Scientist: How does an antibody grip a mostly helical surface where positive and negative charges sit beside exposed hydrophobic side chains? That is the problem posed by this DUF3828 domain-containing protein from Siccibacter.

The target is: MIRISYLLLLLPTSVMATSGNKEPQQTAVEFNHWYLSQVELNIEPNYTSREMKKYVTTATREKLQRITDQEQQSGDALYDADYFIKSQYVDDDWSEKVTVLSADRDPVCLTVKIAFGAKQAHVVADCMVFENGLWKIESVTNIK

The starting Fv is: VH: EVQLQESGAELMKPGASVKISCKATGYDSYLILIEWIKQRPGHSLEWIGEIIVLVGQTYYNEKVKGKVTFTADASSNTAYMQLSSLTSEDSAVYYCARRHHGPDYWGQGTTLTVSS VL: DIELTQSPATLSVTPGDSVSLSCRASQSNTKYIHWYQQKSHESPRLLIKYGSFLWSGIPSRFSGSGSGTDFTLSINSVETEDFGVYFCQQSDGDTTTFGGGTKLDIK

A model of the two together, with the target as the first chain:
């Protein structure tokens, strides 16, 4: 009847995952490809979309929705750059060139550093956590 | 190029069950999201639900709970839809579609005919 | 749920005419819709995503516009290959809904 989290063990208990779990890195890369393509088209983020729910935690989607609502009410920007990209603009090759630089586990999350563009001059860190059967982005910080 | 290949047409009797497949090829997407859409003759398109192939996580249109079950085989990038307790109302073409900024690539459709 | 109402139900035109097809959403907070073409005995084909962006391989005579509750698909100089049924679709929130369709017929 109710799906229990037993399917959460699909990963690294098998032959294919003994050297490491790549699901968080793959999620982070796929999100950034998808999200950068949205920004290129000037599509405003929709924090209730099924794509956003697939990639981003509930807590973070709700936080960003509240911030967006506050910005619309006050007329003042609360962030000076896009939350996920950590930049005011997107270069031409960023949506096509998304590269994992590292993945480091800490007590709170798995931190995946991701470079945008072939030059890899812009880097963010995605804090990945496990929620509802999927690795999702909990937070993003600017690295360079 | 992305392609979705559905299983062949089905002729079924009322009360039976049927399982339709949708195999995705032509790209390397980690979190493939497959939507299922029903179209009865002369009617519009009706969303049935979706599945994330890799992990088997499903979302159903409330109207079809109890009628439809989605499953998937991640190793072959194949989604399945099982329809149970068939009636004439289930006679339709069933499409699968990949969701990426909405449904973009569609299968060829599977015609299901339920007749006594 | 968001309902999408398409009008007219049928539009009869001569090749070379320019036409506009309407899609109205039941809620004013629908952000984006997508447009699909379905020819007889074929699966739907994506034409326009996010209201106005042509999908790969779609002729430039197709265009989309609108916001809020009112969205329009325009075909500039209809060609014989354009006859068929056109659907609008939205996926905001937890479900996907389609409009009832507009049939584009030869006059």
């Amino acid at each position: 009847m109710i799906r229990i989290s037993y399917l959460l063990l699909l990963l690294p208990t098998s032959v294919m995952a003994t050297s490491g779990n790549k699901e968080p890195q793959q999620t982070a890369v796929e999100f950034n490809h998808w999200y950068l393509s949205q920004v290129e088209l000037n599509i405003e983020p929709n924090y209730t979309s099924r794509e956003m729910k697939k990639y981003v935690t509930t807590a973070t989607r709700e936080k960003l929705q509240r911030i967006t609502d506050q910005e619309q009410q006050s007329g003042d920007a609360l962030y000076d750059a896009d939350y996920f990209i950590k930049s005011q603009y997107v270069d031409d090759d960023w949506s096509e060139k998304v590269t994992v630089l590292s993945a480091d586990r800490d007590p709170v999350c798995l931190t995946v550093k991701i470079a945008f563009g072939a030059k890899q001059a812009h880097v963010v860190a995605d804090c990945m956590v496990f929620e509802n059967g999927l690795w999702k982005i909990e937070s993003v910080t600017n690295i360079k | 190029e992305v392609q979705l290949q559905e299983s062949g047409a089905e002729l079924m009797k009322p009360g039976a069950s049927v399982k339709i497949s949708c195999k995705a090829t032509g790209y390397d997407s980690y979190l493939i999201l497959i939507e299922w859409i029903k179209q009865r003759p002369g009617h519009s398109l009706e969303w049935i639900g979706e599945i994330i192939v890799l992990v088997g996580q499903t979302y159903y249109n409330e109207k079809v709970k109890g009628k439809v079950t989605f499953t998937a085989d991640a190793s072959s990038n194949t989604a399945y839809m099982q329809l149970s307790s068939l009636t004439s109302e289930d006679s339709a073409v069933y499409y699968c579609a990949r969701r990426h900024h909405g449904p973009d690539y569609w299968g060829q459709g599977t015609t299901l005919t339920v007749s006594s | 749920d968001i309902e999408l109402t398409q009008s007219p139900a049928t539009l009869s035109v001569t090749p070379g005419d320019s036409v506009s097809l309407s899609c109205r959403a039941s809620q004013s907070n629908t952000k984006y819709i997508h447009w699909y073409q379905q020819k007889s005995h074929e699966s739907p084909r994506l034409l326009i995503k996010y209201g106005s962006f042509l999908w790969s391989g779609i002729p430039s005579r197709f265009s989309g516009s609108g916001s809020g509750t009112d969205f329009t698909l325009s075909i500039n100089s209809v060609e014989t290959e354009d006859f068929g049924v056109y659907f609008c679709q939205q996926s905001d929130g937890d479900t996907t809904t389609f409009g009832g369709g507009t049939k584009l017929d030869i006059k």

Colleague: Every structure and every shift in binding here is computed, not measured. Numbering runs sequentially along each chain, without an antibody scheme.

Scientist: Is the binder improved by heavy-chain L31I with light-chain S91M?

Colleague: It appears not; predicted binding worsens sharply. Heavy-chain L31 rests against target K54 and hydrogen-bonds through its backbone to target E30 and K54, while light-chain S91 grazes target R50. The variant has no reliable pose, so the cause is unclear.

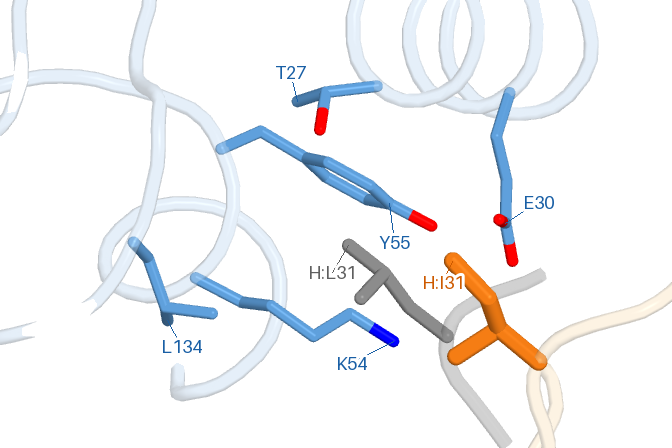
Heavy-chain L31I overlaid on the template pose near target E30 and K54, with the old side chain gray, the new orange and target residues blue. Only one of the repeated predictions is pictured each time, with dashes for its possible hydrogen bonds; the discussion ignores those that don't recur across predictions.

Scientist: Is light-chain K49W/F53L an upgrade?

Colleague: No, a large predicted downgrade. Light-chain F53 lies against target L41, which the framework's K49 only brushes. Rearranging bulk there may spoil the fit, but no dependable complex emerges to show it.

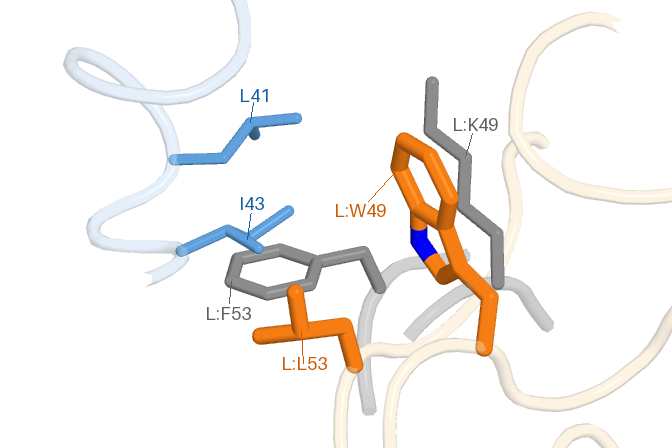
Light-chain K49W/F53L beside target L41 and I43.

Scientist: Does heavy-chain Y30W with light-chain Y50F/G93N do anything to binding?

Colleague: Yes, it greatly weakens modelled binding and leaves the pose uncertain. Heavy-chain Y30 originally touches target Q26, and light-chain G93 skims target T48 and R50. Light-chain Y50 hydrogen-bonds to target Q38, so losing its hydroxyl is one possible cost.

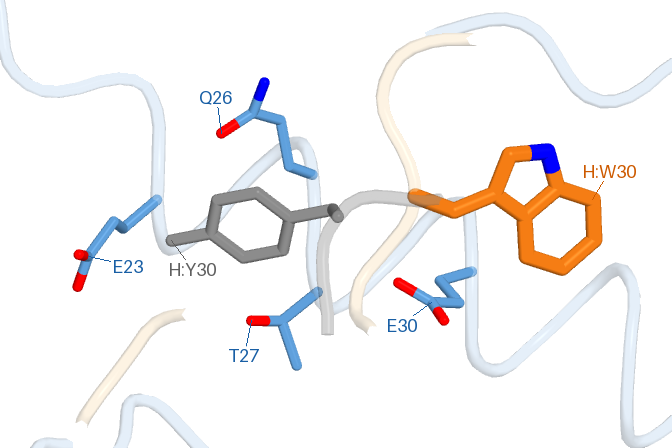
Heavy-chain Y30W overlaid on the template pose near target Q26 and E30.

Scientist: What would you expect from heavy-chain L54F with light-chain K31A?

Colleague: Expect much weaker binding, with no trustworthy pose. Heavy-chain L54 has no stable target contact and light-chain K31 hardly reaches target N46, so the contacts don't explain this.

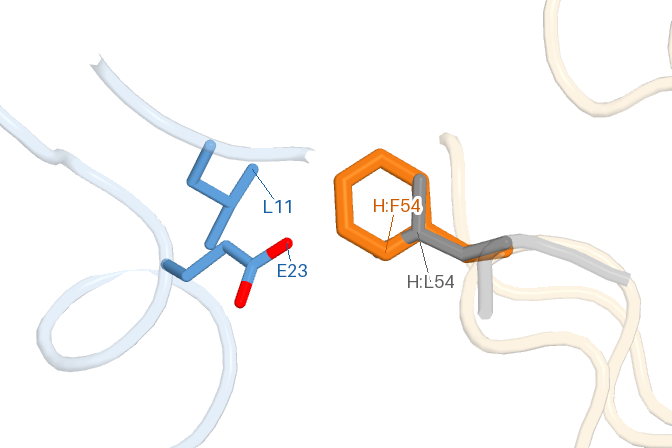
Heavy-chain L54F overlaid on the template pose near target L11 and E23.

Scientist: Does heavy-chain Y30N/G56W leave binding intact?

Colleague: No, predicted binding is badly impaired, and no pose is convincing. The first mutation removes the ring against target Q26. The second replaces a glycine that has no lasting target contact, perhaps straining CDR-H2.

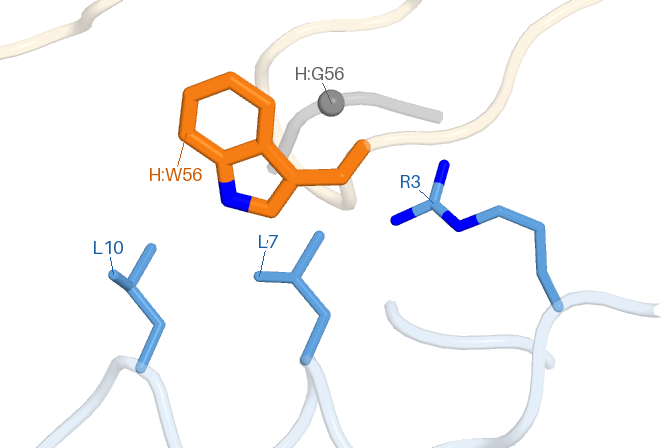
Heavy-chain G56W overlaid on the template pose near target R3, L7 and L10.

Scientist: Is the binder improved by heavy-chain L31P/R99K?

Colleague: It appears not; computed binding falls steeply, without a reliable pose. Proline constrains a backbone that hydrogen-bonds to target E30 and K54. Lysine keeps the charge of heavy-chain R99 but may not reproduce its salt bridge to target E51. Either could matter.

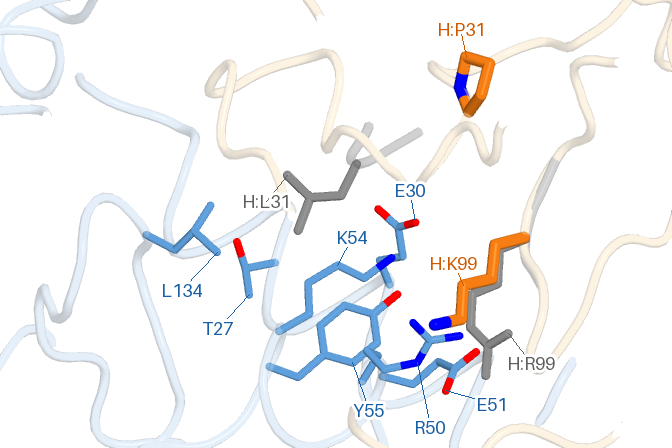
Heavy-chain L31P/R99K overlaid on the template pose near target E30, E51 and K54.

Scientist: Is heavy-chain L54Y/V55F an upgrade?

Colleague: No, a severe downgrade in the prediction. Of these CDR-H2 residues, only V55 contacts the target consistently, at its L134. Two rings may be too bulky, though the variant cannot be placed with confidence. The starting design remains our template.

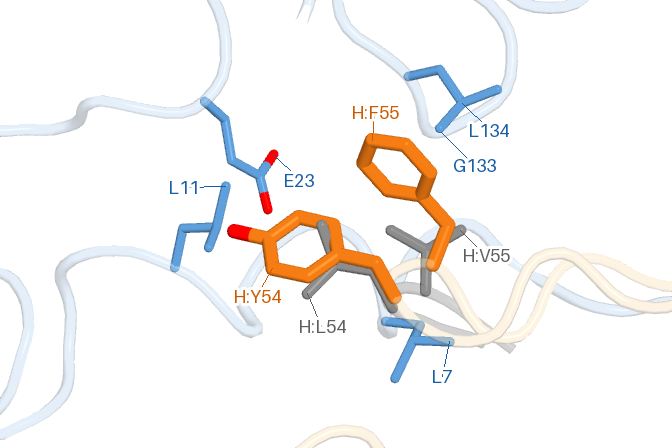
Heavy-chain L54Y/V55F overlaid on the template pose near target E23 and L134.

Scientist: Does light-chain F53H/T96D affect binding at all?

Colleague: Yes, it strengthens predicted binding, and both mutations enter the template. Light-chain H53 still rests on target L41 and adds a hydrogen bond to its backbone. Light-chain D96 turns a hydrogen bond with target R50 into a salt bridge. Elsewhere, light-chain Y32 gains a hydrogen bond to target Q38, while heavy-chain R99 loses its packing against target E51. Either mutation could supply the gain.

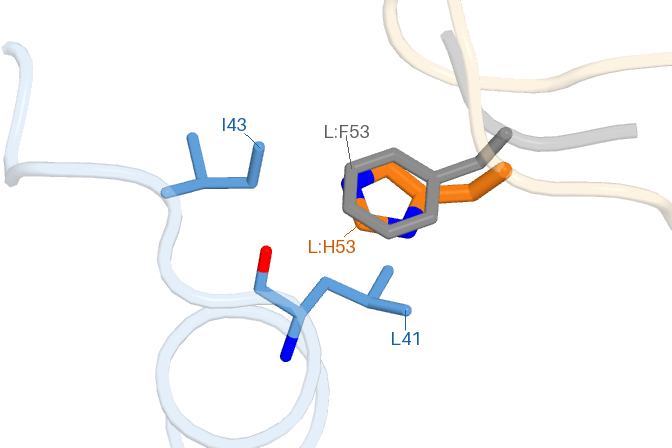
Light-chain F53H beside target L41 and I43.

Scientist: What should I expect from heavy-chain Y30D with light-chain T95I?

Colleague: Expect weaker binding, likely. Heavy-chain position 30 loses its hold on target Q26, while light-chain position 95 still just grazes target R50. Heavy-chain E35 loses its salt bridge to that arginine, although heavy-chain H100 gains a hydrogen bond to target E30. Each round replacing heavy-chain Y30 has fared worse, suggesting tyrosine suits the spot, but always with other mutations present.

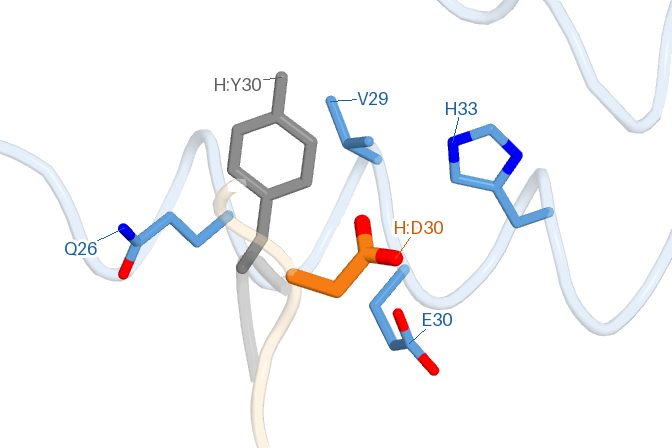
Heavy-chain Y30D beside target Q26, V29, E30 and H33.

Scientist: Does heavy-chain L31A/I52D leave binding intact?

Colleague: Yes, predicted binding is essentially untouched, so the template stays. Heavy-chain A31 meets target E30 as the leucine does. Heavy-chain D52 trades packing against target K54 and L134 for a salt bridge to target K22, but sits near the like charge of target E30. The pose shifts, moving heavy-chain Y30 from target Q26 to target H33 and the backbone of target E96 and V98. Gains and losses may cancel.

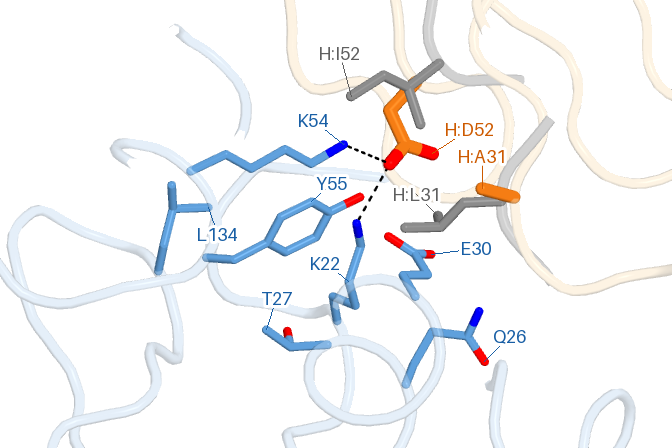
Heavy-chain L31A/I52D among target K22, E30, K54 and L134.

Scientist: Is the binder improved by heavy-chain L31A/H100F with light-chain W55E?

Colleague: It appears so in the prediction, and all three carry forward. Heavy-chain H100 only skims the target helix, whereas phenylalanine settles against target H33 and W34, plausibly a better partner for those rings. Heavy-chain A31 keeps its contact with target E30, and light-chain position 55 has no persistent target contact either way. The new packing is a tempting explanation, but this round doesn't isolate it.

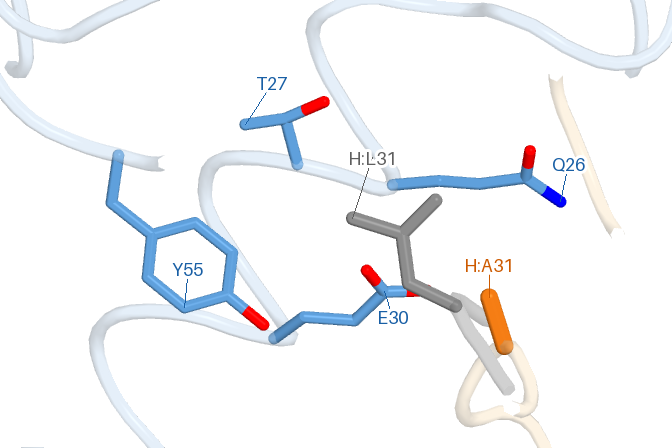
Heavy-chain L31A beside target Q26, T27, E30 and Y55.

Scientist: Is heavy-chain I52D/V55S an upgrade?

Colleague: Yes, a predicted upgrade, and the new template. Both old side chains lean on target L134. Now heavy-chain D52 forms salt bridges with target K22 and K54, despite target E30 nearby, and heavy-chain S55 lies against target K22. Heavy-chain Y59 also meets target R50, while heavy-chain H101 and light-chain K31 hydrogen-bond to the target backbone at W34 and P45, respectively. Earlier, this aspartate bridges just one lysine. Reaching both may help, though the template and accompanying mutation also differ.

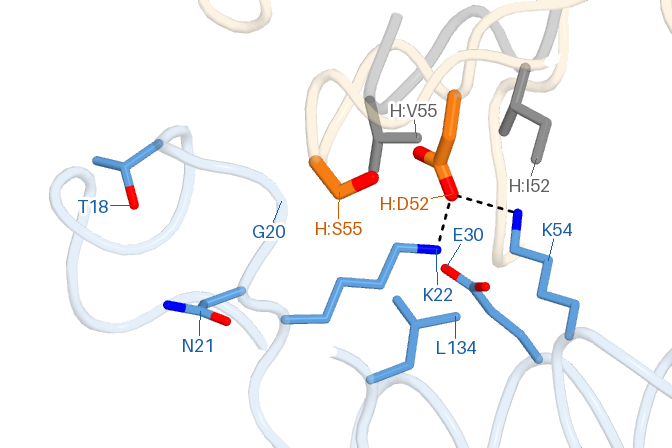
Heavy-chain I52D/V55S among target K22, E30, K54 and L134.

Scientist: Does heavy-chain L33T/E50R with light-chain K31V do anything to binding?

Colleague: Yes, it weakens predicted binding drastically, leaving no credible pose. In the template, heavy-chain L33 brushes target K54 and Y55, light-chain K31 bonds to the backbone of target P45, and heavy-chain E50 pairs with target R50. Reversing that charge would put arginine opposite arginine, a plausible cause among the three.

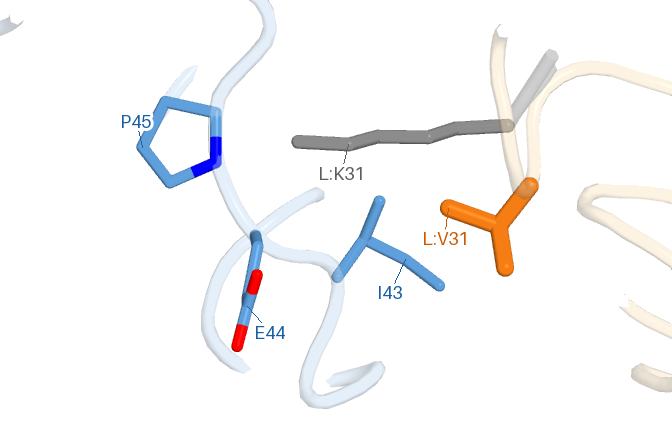
Light-chain K31V overlaid on the template pose near target I43, E44 and P45.

Scientist: What would you expect with heavy-chain S29P/S55D?

Colleague: Expect stronger binding, probably; both join the template. Heavy-chain D55 keeps the serine's contact with target K22 and adds salt bridges to target K22 and K54, giving those lysines a second acid. Heavy-chain S29 has no stable contact by now, whereas proline makes a backbone hydrogen bond to target Q26, perhaps by shaping CDR-H1. In that loop, heavy-chain D28 gains a hydrogen bond to target H33, heavy-chain Y30 meets target Q26, and heavy-chain I32 replaces its neighbour A31 against target E30. The two mutations' contributions can't be separated.

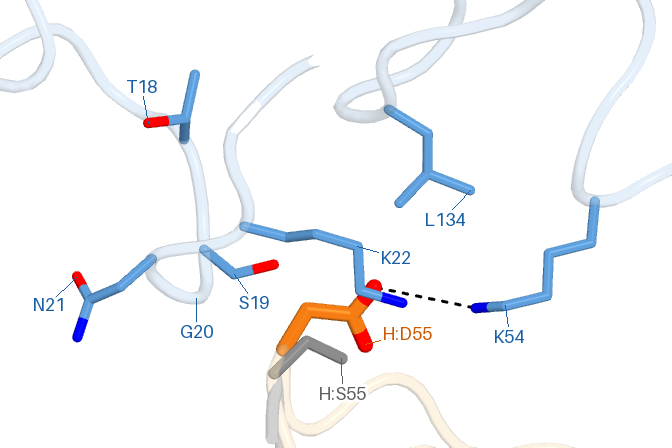
Heavy-chain S55D beside target K22, K54 and L134.

Scientist: Does heavy-chain E50Y/F100L leave binding intact?

Colleague: No, it severely impairs modelled binding. Tyrosine forfeits the salt bridge and scarcely reaches target R50. Leucine keeps contact with target W34 but loses target H33 and S37. CDR-H1 loosens too: heavy-chain D28 releases target H33, and heavy-chain Y30 leaves target Q26 and E30. Neither mutation is kept.

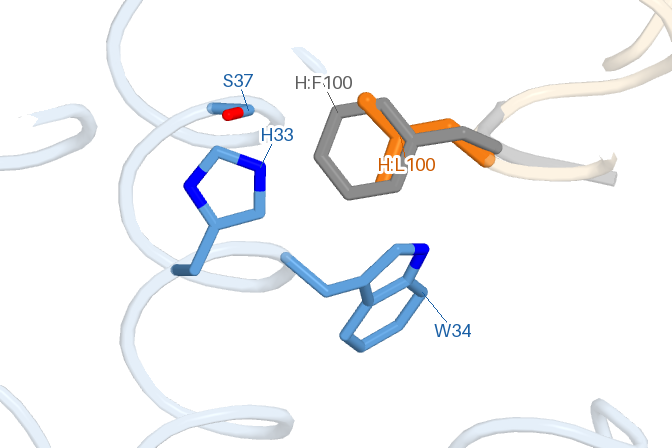
Heavy-chain F100L beside target H33, W34 and S37.

Scientist: Which design comes out best overall?

Colleague: The one with heavy-chain S29P/L31A/I52D/V55D/H100F and light-chain F53H/W55E/T96D. It is predicted to bind far better than the start, with a confidently modelled interface.

Its sequence is: VH: EVQLQESGAELMKPGASVKISCKATGYDPYAILIEWIKQRPGHSLEWIGEIDVLDGQTYYNEKVKGKVTFTADASSNTAYMQLSSLTSEDSAVYYCARRFHGPDYWGQGTTLTVSS VL: DIELTQSPATLSVTPGDSVSLSCRASQSNTKYIHWYQQKSHESPRLLIKYGSHLESGIPSRFSGSGSGTDFTLSINSVETEDFGVYFCQQSDGDTDTFGGGTKLDIK

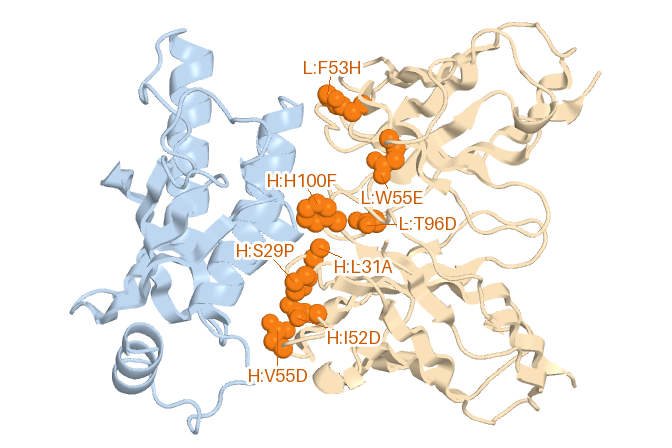
The final complex, with the target pale blue, the binder pale orange and side chains that differ from the start as orange spheres.

Scientist: So what does this target want from a binder?

Colleague: The predictions favor acids facing its basic residues: heavy-chain E35 and E50 and light-chain D96 around target R50, heavy-chain D52 and D55 at target K22 and K54, and light-chain D94 at target K53. Heavy-chain R99 supplies the opposite charge for target E51.

They also favor rings along the target helix from Q26 to Q38, supplied by heavy-chain Y30, F100 and H101. Around target Q38, L41 and I43, light-chain Y32, Y50 and H53 combine packing with hydrogen bonds.

They disfavor losing the acid at heavy-chain 50, replacing heavy-chain Y30 or F100, and putting large rings at heavy-chain 54 to 56. Because the mutations come in groups, each of these preferences remains an inference.